# Side-chain replacements in a nanobody against a 2'-5' RNA ligase superfamily protein

The target was a protein of the 2'-5' RNA ligase superfamily from Bacillota.

Target sequence: MRKDICAIWILDESTNQKLNEVRGALDVFGIEHGPIYGHITFANLIDIDVDEVLPYTRKFAQGKKSFDINCSALSLLSANCIACIPSVSRKLLRYYEEYHKEFDSYCNMWTRADLELWLPHISLYGSETEDMGAIIREMTDRFHQFKGKVVRLELSIVNENDFEIIYSYDLE

Starting nanobody (VHH): QLQLVESGGGLVQAGGSLRLSCTASGSYFLAGWFRQGPGKEREFVAVITWDGSSTYYVDSVKGRFTISRDNAKNTLYLQMNSLKSEDTAVYYCAALKSINDTREYWGKGTRVTVSS

Computed backbone of the complex, before any changes:
């Protein structure tokens, strides 16, 4: 079965709590928001056979340990997305490169390794209609650099209006 | 949902030129051309950012192919010069609508055949 699939690192609850405190700036603008699903996408695979990707991802994940990230900056990406930008540690880069040894030709233009466009990030808010400059200014008042933690890997099928987690691995 | 329609493919002699076009139904963050030759995996050919400020090419086409865009028409172009038999492929237009969208939208493709 051929599907669009995303592979993501999942942040721990302590990291999400700190990110949600920054997202509290949205209340100033009357914007409703739920708790963050804190994650860093490291591959978006387009029109790929699930039966090939799933075993590969299981093998990739096996034995990997949870790891720290430094949540270092806020940025406005492409004018429509406010994100927390982690420092690119050796482990974060090494795992990205390891995963992309297979199937890189199926990855979308943002995540594929051969284009060198990937920027790891944790999305905080996206909009095409809100004053994103005013929002990020308010978030900056709440943001301090902090240490976060990646604790899980997820692989999900991406549908038009939802996604379905098909593999989850708690890092050791 | 973003729709993409390619045109401009055809038969051309080696050393010749073709210009491919792709019209999008709306705006996008990144767009590009990909190709799939007989019995080969699909490969990227060229990618351009929305504002046209950055372009990226696979090494085998650098200096011969030029990607460009017309934002008023939501149209992407691939000018292909000095064509070689190795350039024979189905060429696909693709677009990523936003930085956080997993999905990438694809046209149906246009066939380019380079005869020797």

Residues are numbered sequentially along each chain, without an antibody scheme. All structures and binding effects here were model predictions, and experiments might show otherwise.

The site on the target combined a loop bearing N108, M109 and W110 with strands presenting both nonpolar side chains (I46, L77, C81, V158) and polar ones (N44, H121, S123). The starting nanobody met these mainly through CDR3, while its CDR1 residues F29 and L30 lay against target W110. Binder F34, F44, V47 and Y56 extended the interface over target M109, D114, L115 and L117.

## Candidate 1: N100F

Phenylalanine replaced binder N100, a CDR3 residue that hydrogen-bonded to target H121 and S123. The candidate was far inferior to the starting design by the score, and it could not be placed reliably on the target. A phenyl ring cannot make those hydrogen bonds and was probably too bulky as well.

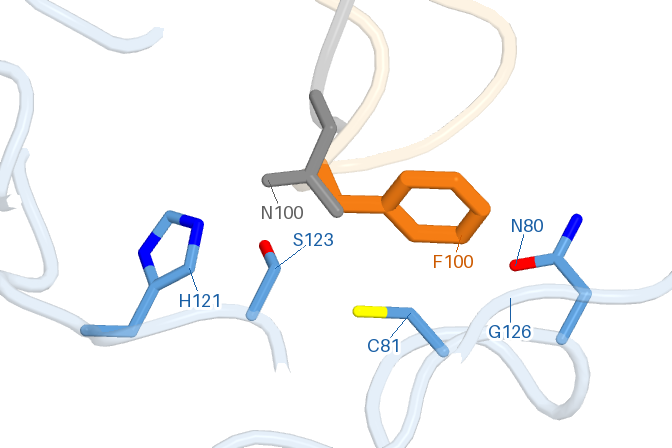
N100F near target H121 and S123, with the old side chain gray, the new one orange and target residues blue. These views use one predicted model apiece and draw its polar contacts as dashes; the text counts only contacts that most of the models share.

## Candidate 2: E104Y

Binder E104, also in CDR3, lay against target I46, N108 and M109 and hydrogen-bonded to the M109 backbone. Tyrosine here proved far inferior by the score. No dependable complex emerged, but a rigid ring would plausibly struggle to reach the backbone as glutamate had.

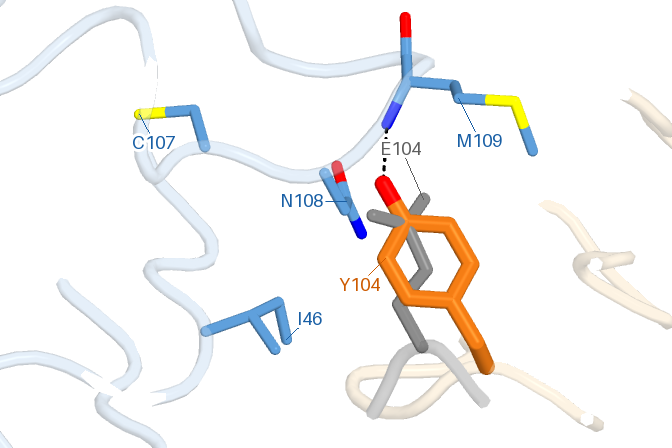
E104Y beside target I46, N108 and M109.

## Candidate 3: R103Y

This replacement put tyrosine at binder R103, which rested against target E160. By the score it was inferior, and its binding geometry was uncertain. Removing a positive charge beside an acidic residue may have been the cost.

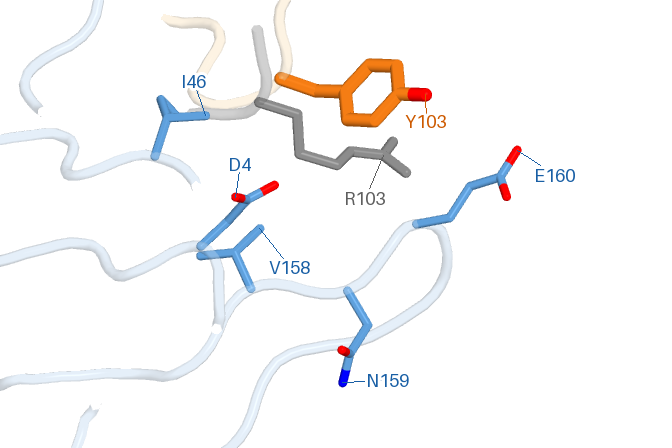
R103Y with target D4, V158 and E160.

## Candidate 4: A31V

Binder A31, at the end of CDR1, only grazed target M109. Valine in its place gave an inferior score and no well-defined complex. So slight a contact explained little, though the branched side chain may have crowded the nanobody's own fold.

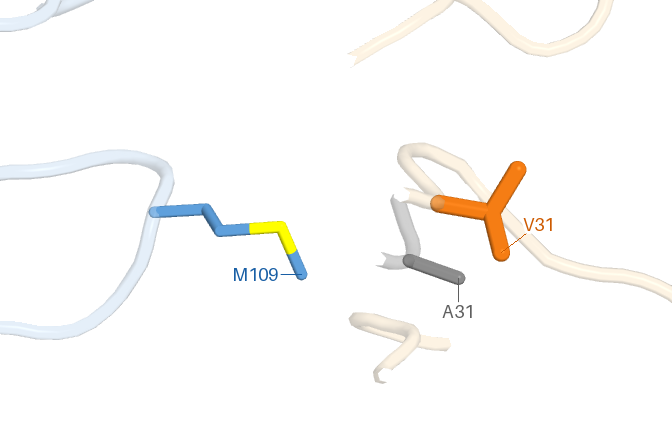
A31V next to target M109.

## Candidate 5: N100D

Aspartate took the place of binder N100, the hydrogen-bond partner of target H121 and S123. This candidate was superior by the score and became the working design. Both bonds persisted. Aspartate has nearly the shape of asparagine, and its charged carboxylate probably made a better acceptor for the histidine and serine.

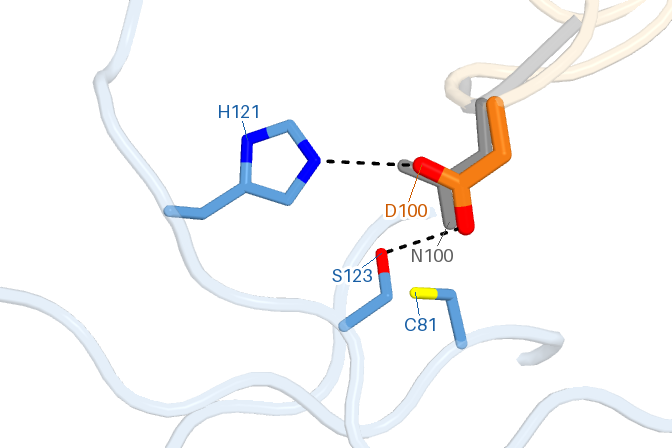
N100D with target C81, H121 and S123.

## Candidate 6: E104F

With D100 in place, phenylalanine replaced binder E104, which still touched target I46, N108 and M109 and bonded to the M109 backbone. The result was far inferior to the working design by the score, with no trustworthy placement. Together with the tyrosine result, this suggested that an aromatic ring could not substitute for a flexible, polar-tipped side chain here.

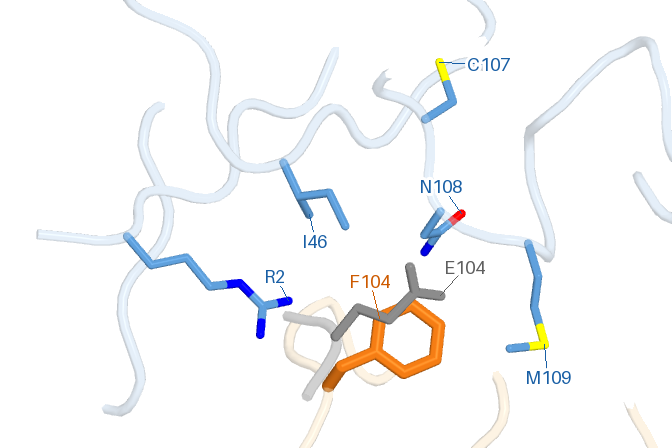
E104F near target I46, N108 and M109.

## Candidate 7: I99L+R103L+E104D

Three CDR3 residues changed together. Binder I99 sat against target L77, C81, W110 and H121, binder R103 brushed target D4, I46 and E160, and binder E104 held the target M109 backbone. The score marked the combination as far inferior, and its pose was unresolved. Aspartate may have been too short for the backbone bond, but the three effects could not be separated.

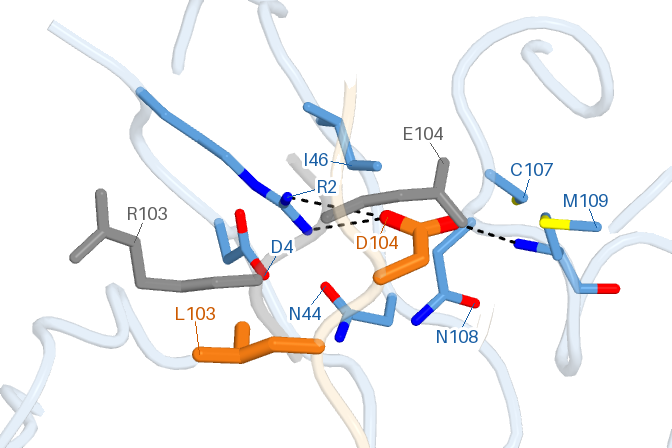
E104D and R103L among target D4, I46, N108 and M109.

## Candidate 8: T102P+E104Q

Proline replaced binder T102, which touched target N44 and V158, hydrogen-bonded to N44 and bonded through its backbone to target N108. Glutamine replaced binder E104 beside target I46, N108 and M109. Superior by the score, this pair joined D100 in the working design.

P102 gave up the bond to target N44 but kept the other contacts and reached target F163, while Q104 reproduced the glutamate's contacts. Elsewhere, binder L96 gained target N108 and W110, and binder R103 gained target V158. Binder F44, V47 and W50 lost contact with target D114, L115 and S78, respectively. Proline may have stiffened CDR3 against a nonpolar patch, and glutamine can donate a hydrogen bond as well as accept one, but neither was tested alone.

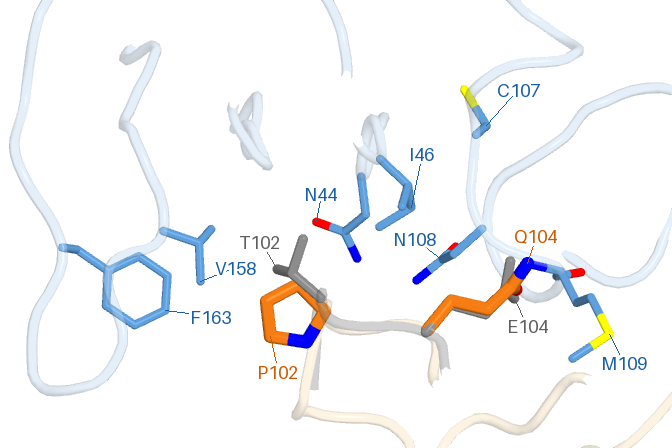
T102P+E104Q with target N44, I46, M109, V158 and F163.

## Candidate 9: T49R+L96N+I99V

Binder T49, in CDR2, had no lasting contact with the target. In CDR3, L96 lay along target N108, M109 and W110, and I99 met target L77, C81, W110 and H121. The triple replacement was superior by the score and was carried forward as the working design.

N96 hydrogen-bonded to the backbone of target M109 and W110 while still leaning on N108 and M109. V99 retained all the isoleucine's partners, R49 made no steady contact, and binder P102 lost its backbone bond to target N108. The new bonds from N96 offered a plausible explanation, although this candidate could not assign the credit.

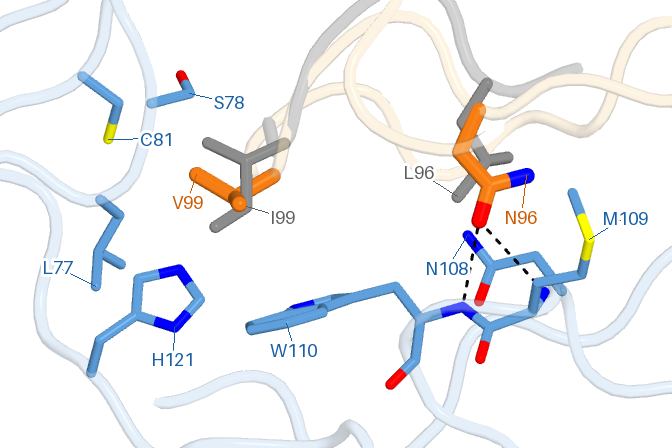
I99V and L96N against target L77, C81, M109 and W110.

## Candidate 10: V99I

Binder V99, in contact with target L77, C81, W110 and H121, reverted to isoleucine. The reversion was inferior by the score. I99 touched the same residues, and a few neighboring contacts appeared, including the backbone bond from binder P102 to target N108. However, binder D100 lost its hydrogen bond to target S123. The extra carbon probably nudged the aspartate out of position, which suggested that valine had contributed to the previous gain.

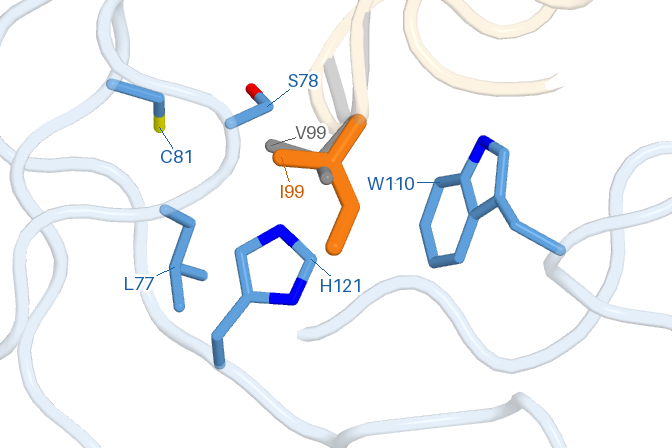
V99I among target L77, C81, W110 and H121.

## Candidate 11: N96E

Glutamate replaced binder N96, which bonded to the backbone of target M109 and W110. By the score, this was inferior to the working design. E96 kept those bonds and added one to target N108, and the backbone of binder K97 bonded to target N80, while binder Q104 stopped packing against target M109. The contacts did not clearly explain the result, although burying a longer, charged side chain may have cost more than the added bonds returned.

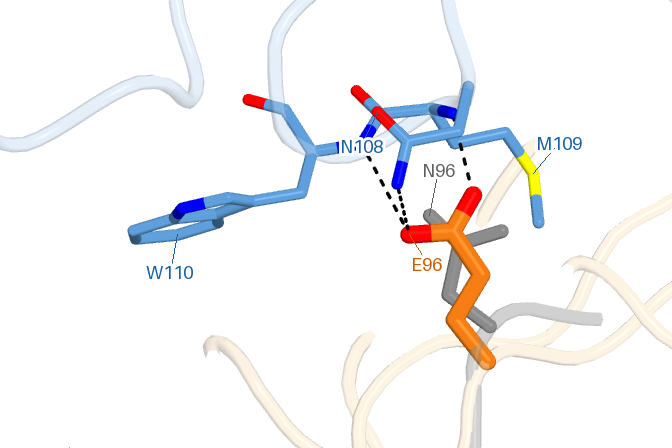
N96E beside target N108, M109 and W110.

## Candidate 12: G32M+N96I+V99W

Binder G32 had only a glancing contact with target M109, binder N96 held the target loop's backbone, and binder V99 sat among target L77, C81, W110 and H121. Larger nonpolar residues at all three came out far inferior by the score, without a credible pose. Lost hydrogen bonds at 96 and crowding at 32 or 99 were all possible causes.

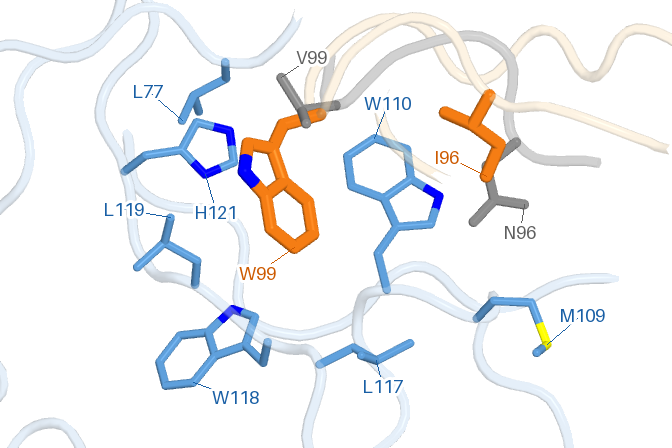
V99W and N96I near target L77, M109, W110 and H121.

## Candidate 13: V99R+P102L+R103Y

These replacements involved binder V99, beside target L77 and W110, and binder P102, against target N44, V158 and F163. They also removed binder R103, which by then touched target V158 and bonded to the backbone of target N159 and E160. The candidate was far inferior by the score, and its placement was unreliable. A charge in largely nonpolar surroundings, a looser loop or the loss of the R103 bonds could each have contributed.

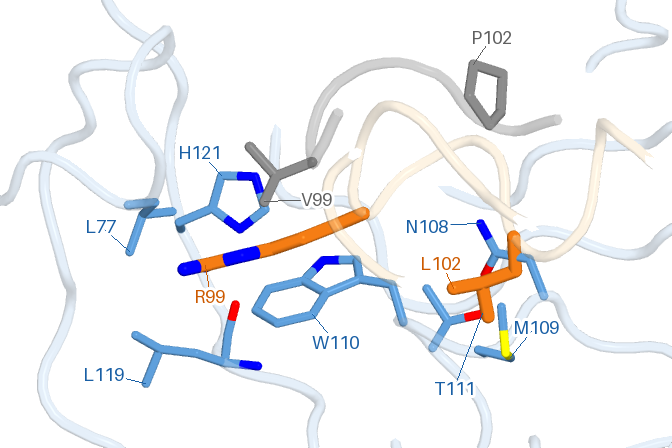
V99R and P102L, laid onto the earlier design's pose, with target L77, N108, W110 and H121.

## Candidate 14: N96D+S98D+V99I

Aspartates replaced binder N96, the partner of the target M109 and W110 backbone, and binder S98, which had no persistent contact. Isoleucine replaced binder V99 beside target L77 and C81. This set scored as inferior.

D96 kept the backbone bonds, D98 bonded to target S78, and the I99 backbone bonded to target W110. Against that, binder Q104 let go of target M109, and binder D100 lost target S123, as it had with V99I alone. The new bonds apparently did not compensate for those displaced.

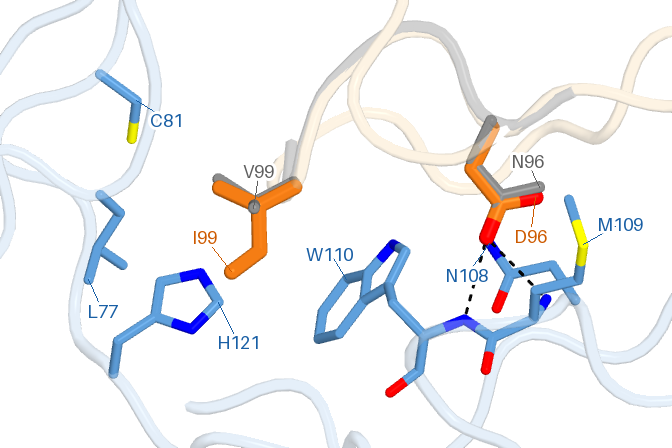
V99I and N96D with target L77, C81, M109 and W110.

## Candidate 15: F29S+N96H+D100L

Before these replacements, binder F29 rested on target S78 and W110, binder N96 bonded to the target loop's backbone, and binder D100 bonded to target S123. The outcome was far inferior by the score, with no settled binding mode. Leucine at 100, like phenylalanine earlier, had no polar group to offer, though the lost ring at 29 or the added bulk at 96 may have mattered as much.

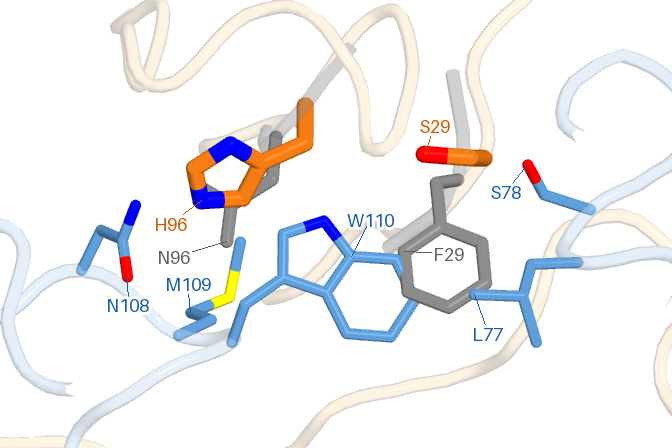
N96H and F29S near target S78, N108, M109 and W110.

## Candidate 16: N96Y

Tyrosine alone replaced binder N96, which lay against target N108 and M109 and bonded to the M109 and W110 backbone. It was far inferior by the score. Y96 touched target N108 and W110 without making those bonds, and the nanobody shifted on the target. The ring probably could not fit where the small amide had approached the backbone.

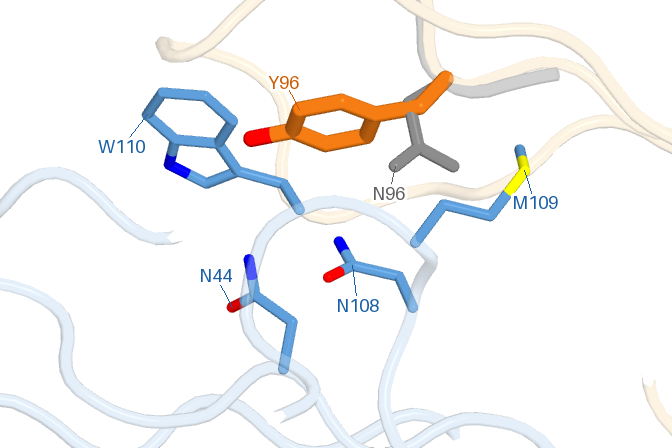
N96Y with target N44, N108, M109 and W110.

## Candidate 17: F29N+A31M+Q104V

Binder F29 contacted target S78 and W110, binder A31 skimmed target M109, and binder Q104 met target I46, N108 and M109, bonding to the M109 backbone. Replacing all three left the candidate far inferior by the score and its orientation in doubt. Lost aromatic packing, crowding at 31 and valine's lack of a polar tip were each plausible reasons.

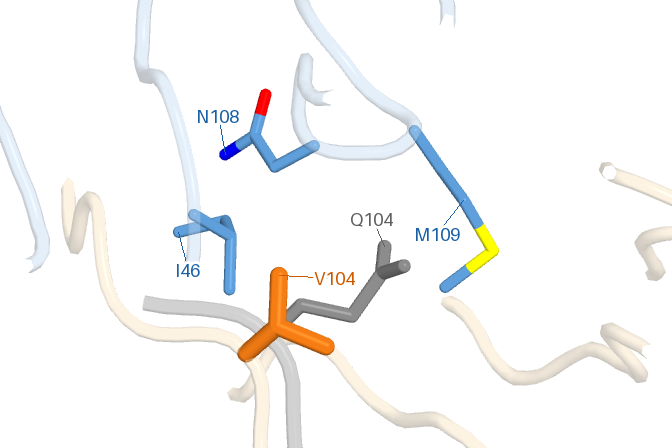
Q104V beside target I46, N108 and M109.

## The final design and what the target favored

Candidate 9 was the best overall. It carried T49R+L96N+I99V+N100D+T102P+E104Q, was far superior to the starting nanobody by the score, and had a confidently predicted interface.

Final sequence: QLQLVESGGGLVQAGGSLRLSCTASGSYFLAGWFRQGPGKEREFVAVIRWDGSSTYYVDSVKGRFTISRDNAKNTLYLQMNSLKSEDTAVYYCAANKSVDDPRQYWGKGTRVTVSS

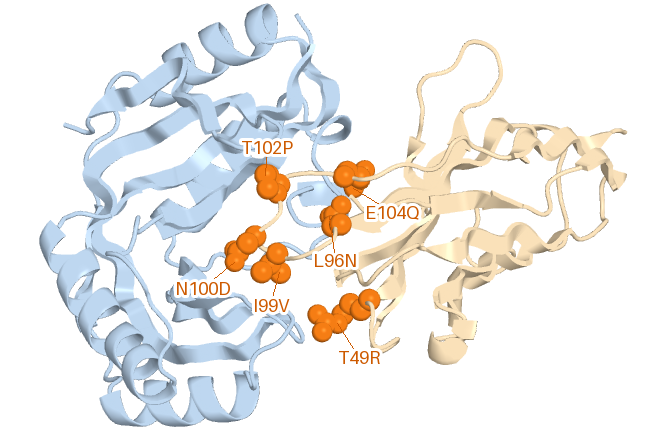
The final complex, with the target pale blue, the binder pale orange and side chains that differ from the start as orange spheres.

The predictions favored a CDR3 with closely fitted polar groups: asparagine at 96 for the backbone of target M109 and W110, aspartate at 100 for target S123, and glutamine at 104 for the target M109 backbone, which glutamate also reached. Between these they favored compact nonpolar residues, with valine over isoleucine at 99 against target L77, C81, W110 and H121, and proline at 102 against target V158 and F163. Single replacements supported the choices at 96, 99 and 100, whereas P102 and Q104 were supported only as a pair and R49 had no demonstrated role.

Around this core, the best model retained hydrophobic binder F29, L30, F34 and V47 over target M109 and W110. Binder R103 bonded to the backbone of target N159 and E160, and binder K97 formed a salt bridge with target E128.

The predictions disfavored aromatic rings at binder positions 96, 100, 103 and 104, added bulk at 31, and probably acidic residues at 96. Extra hydrogen bonds brought no predicted benefit in candidates that also loosened the hold of binder D100 on target S123 or of binder Q104 on target M109.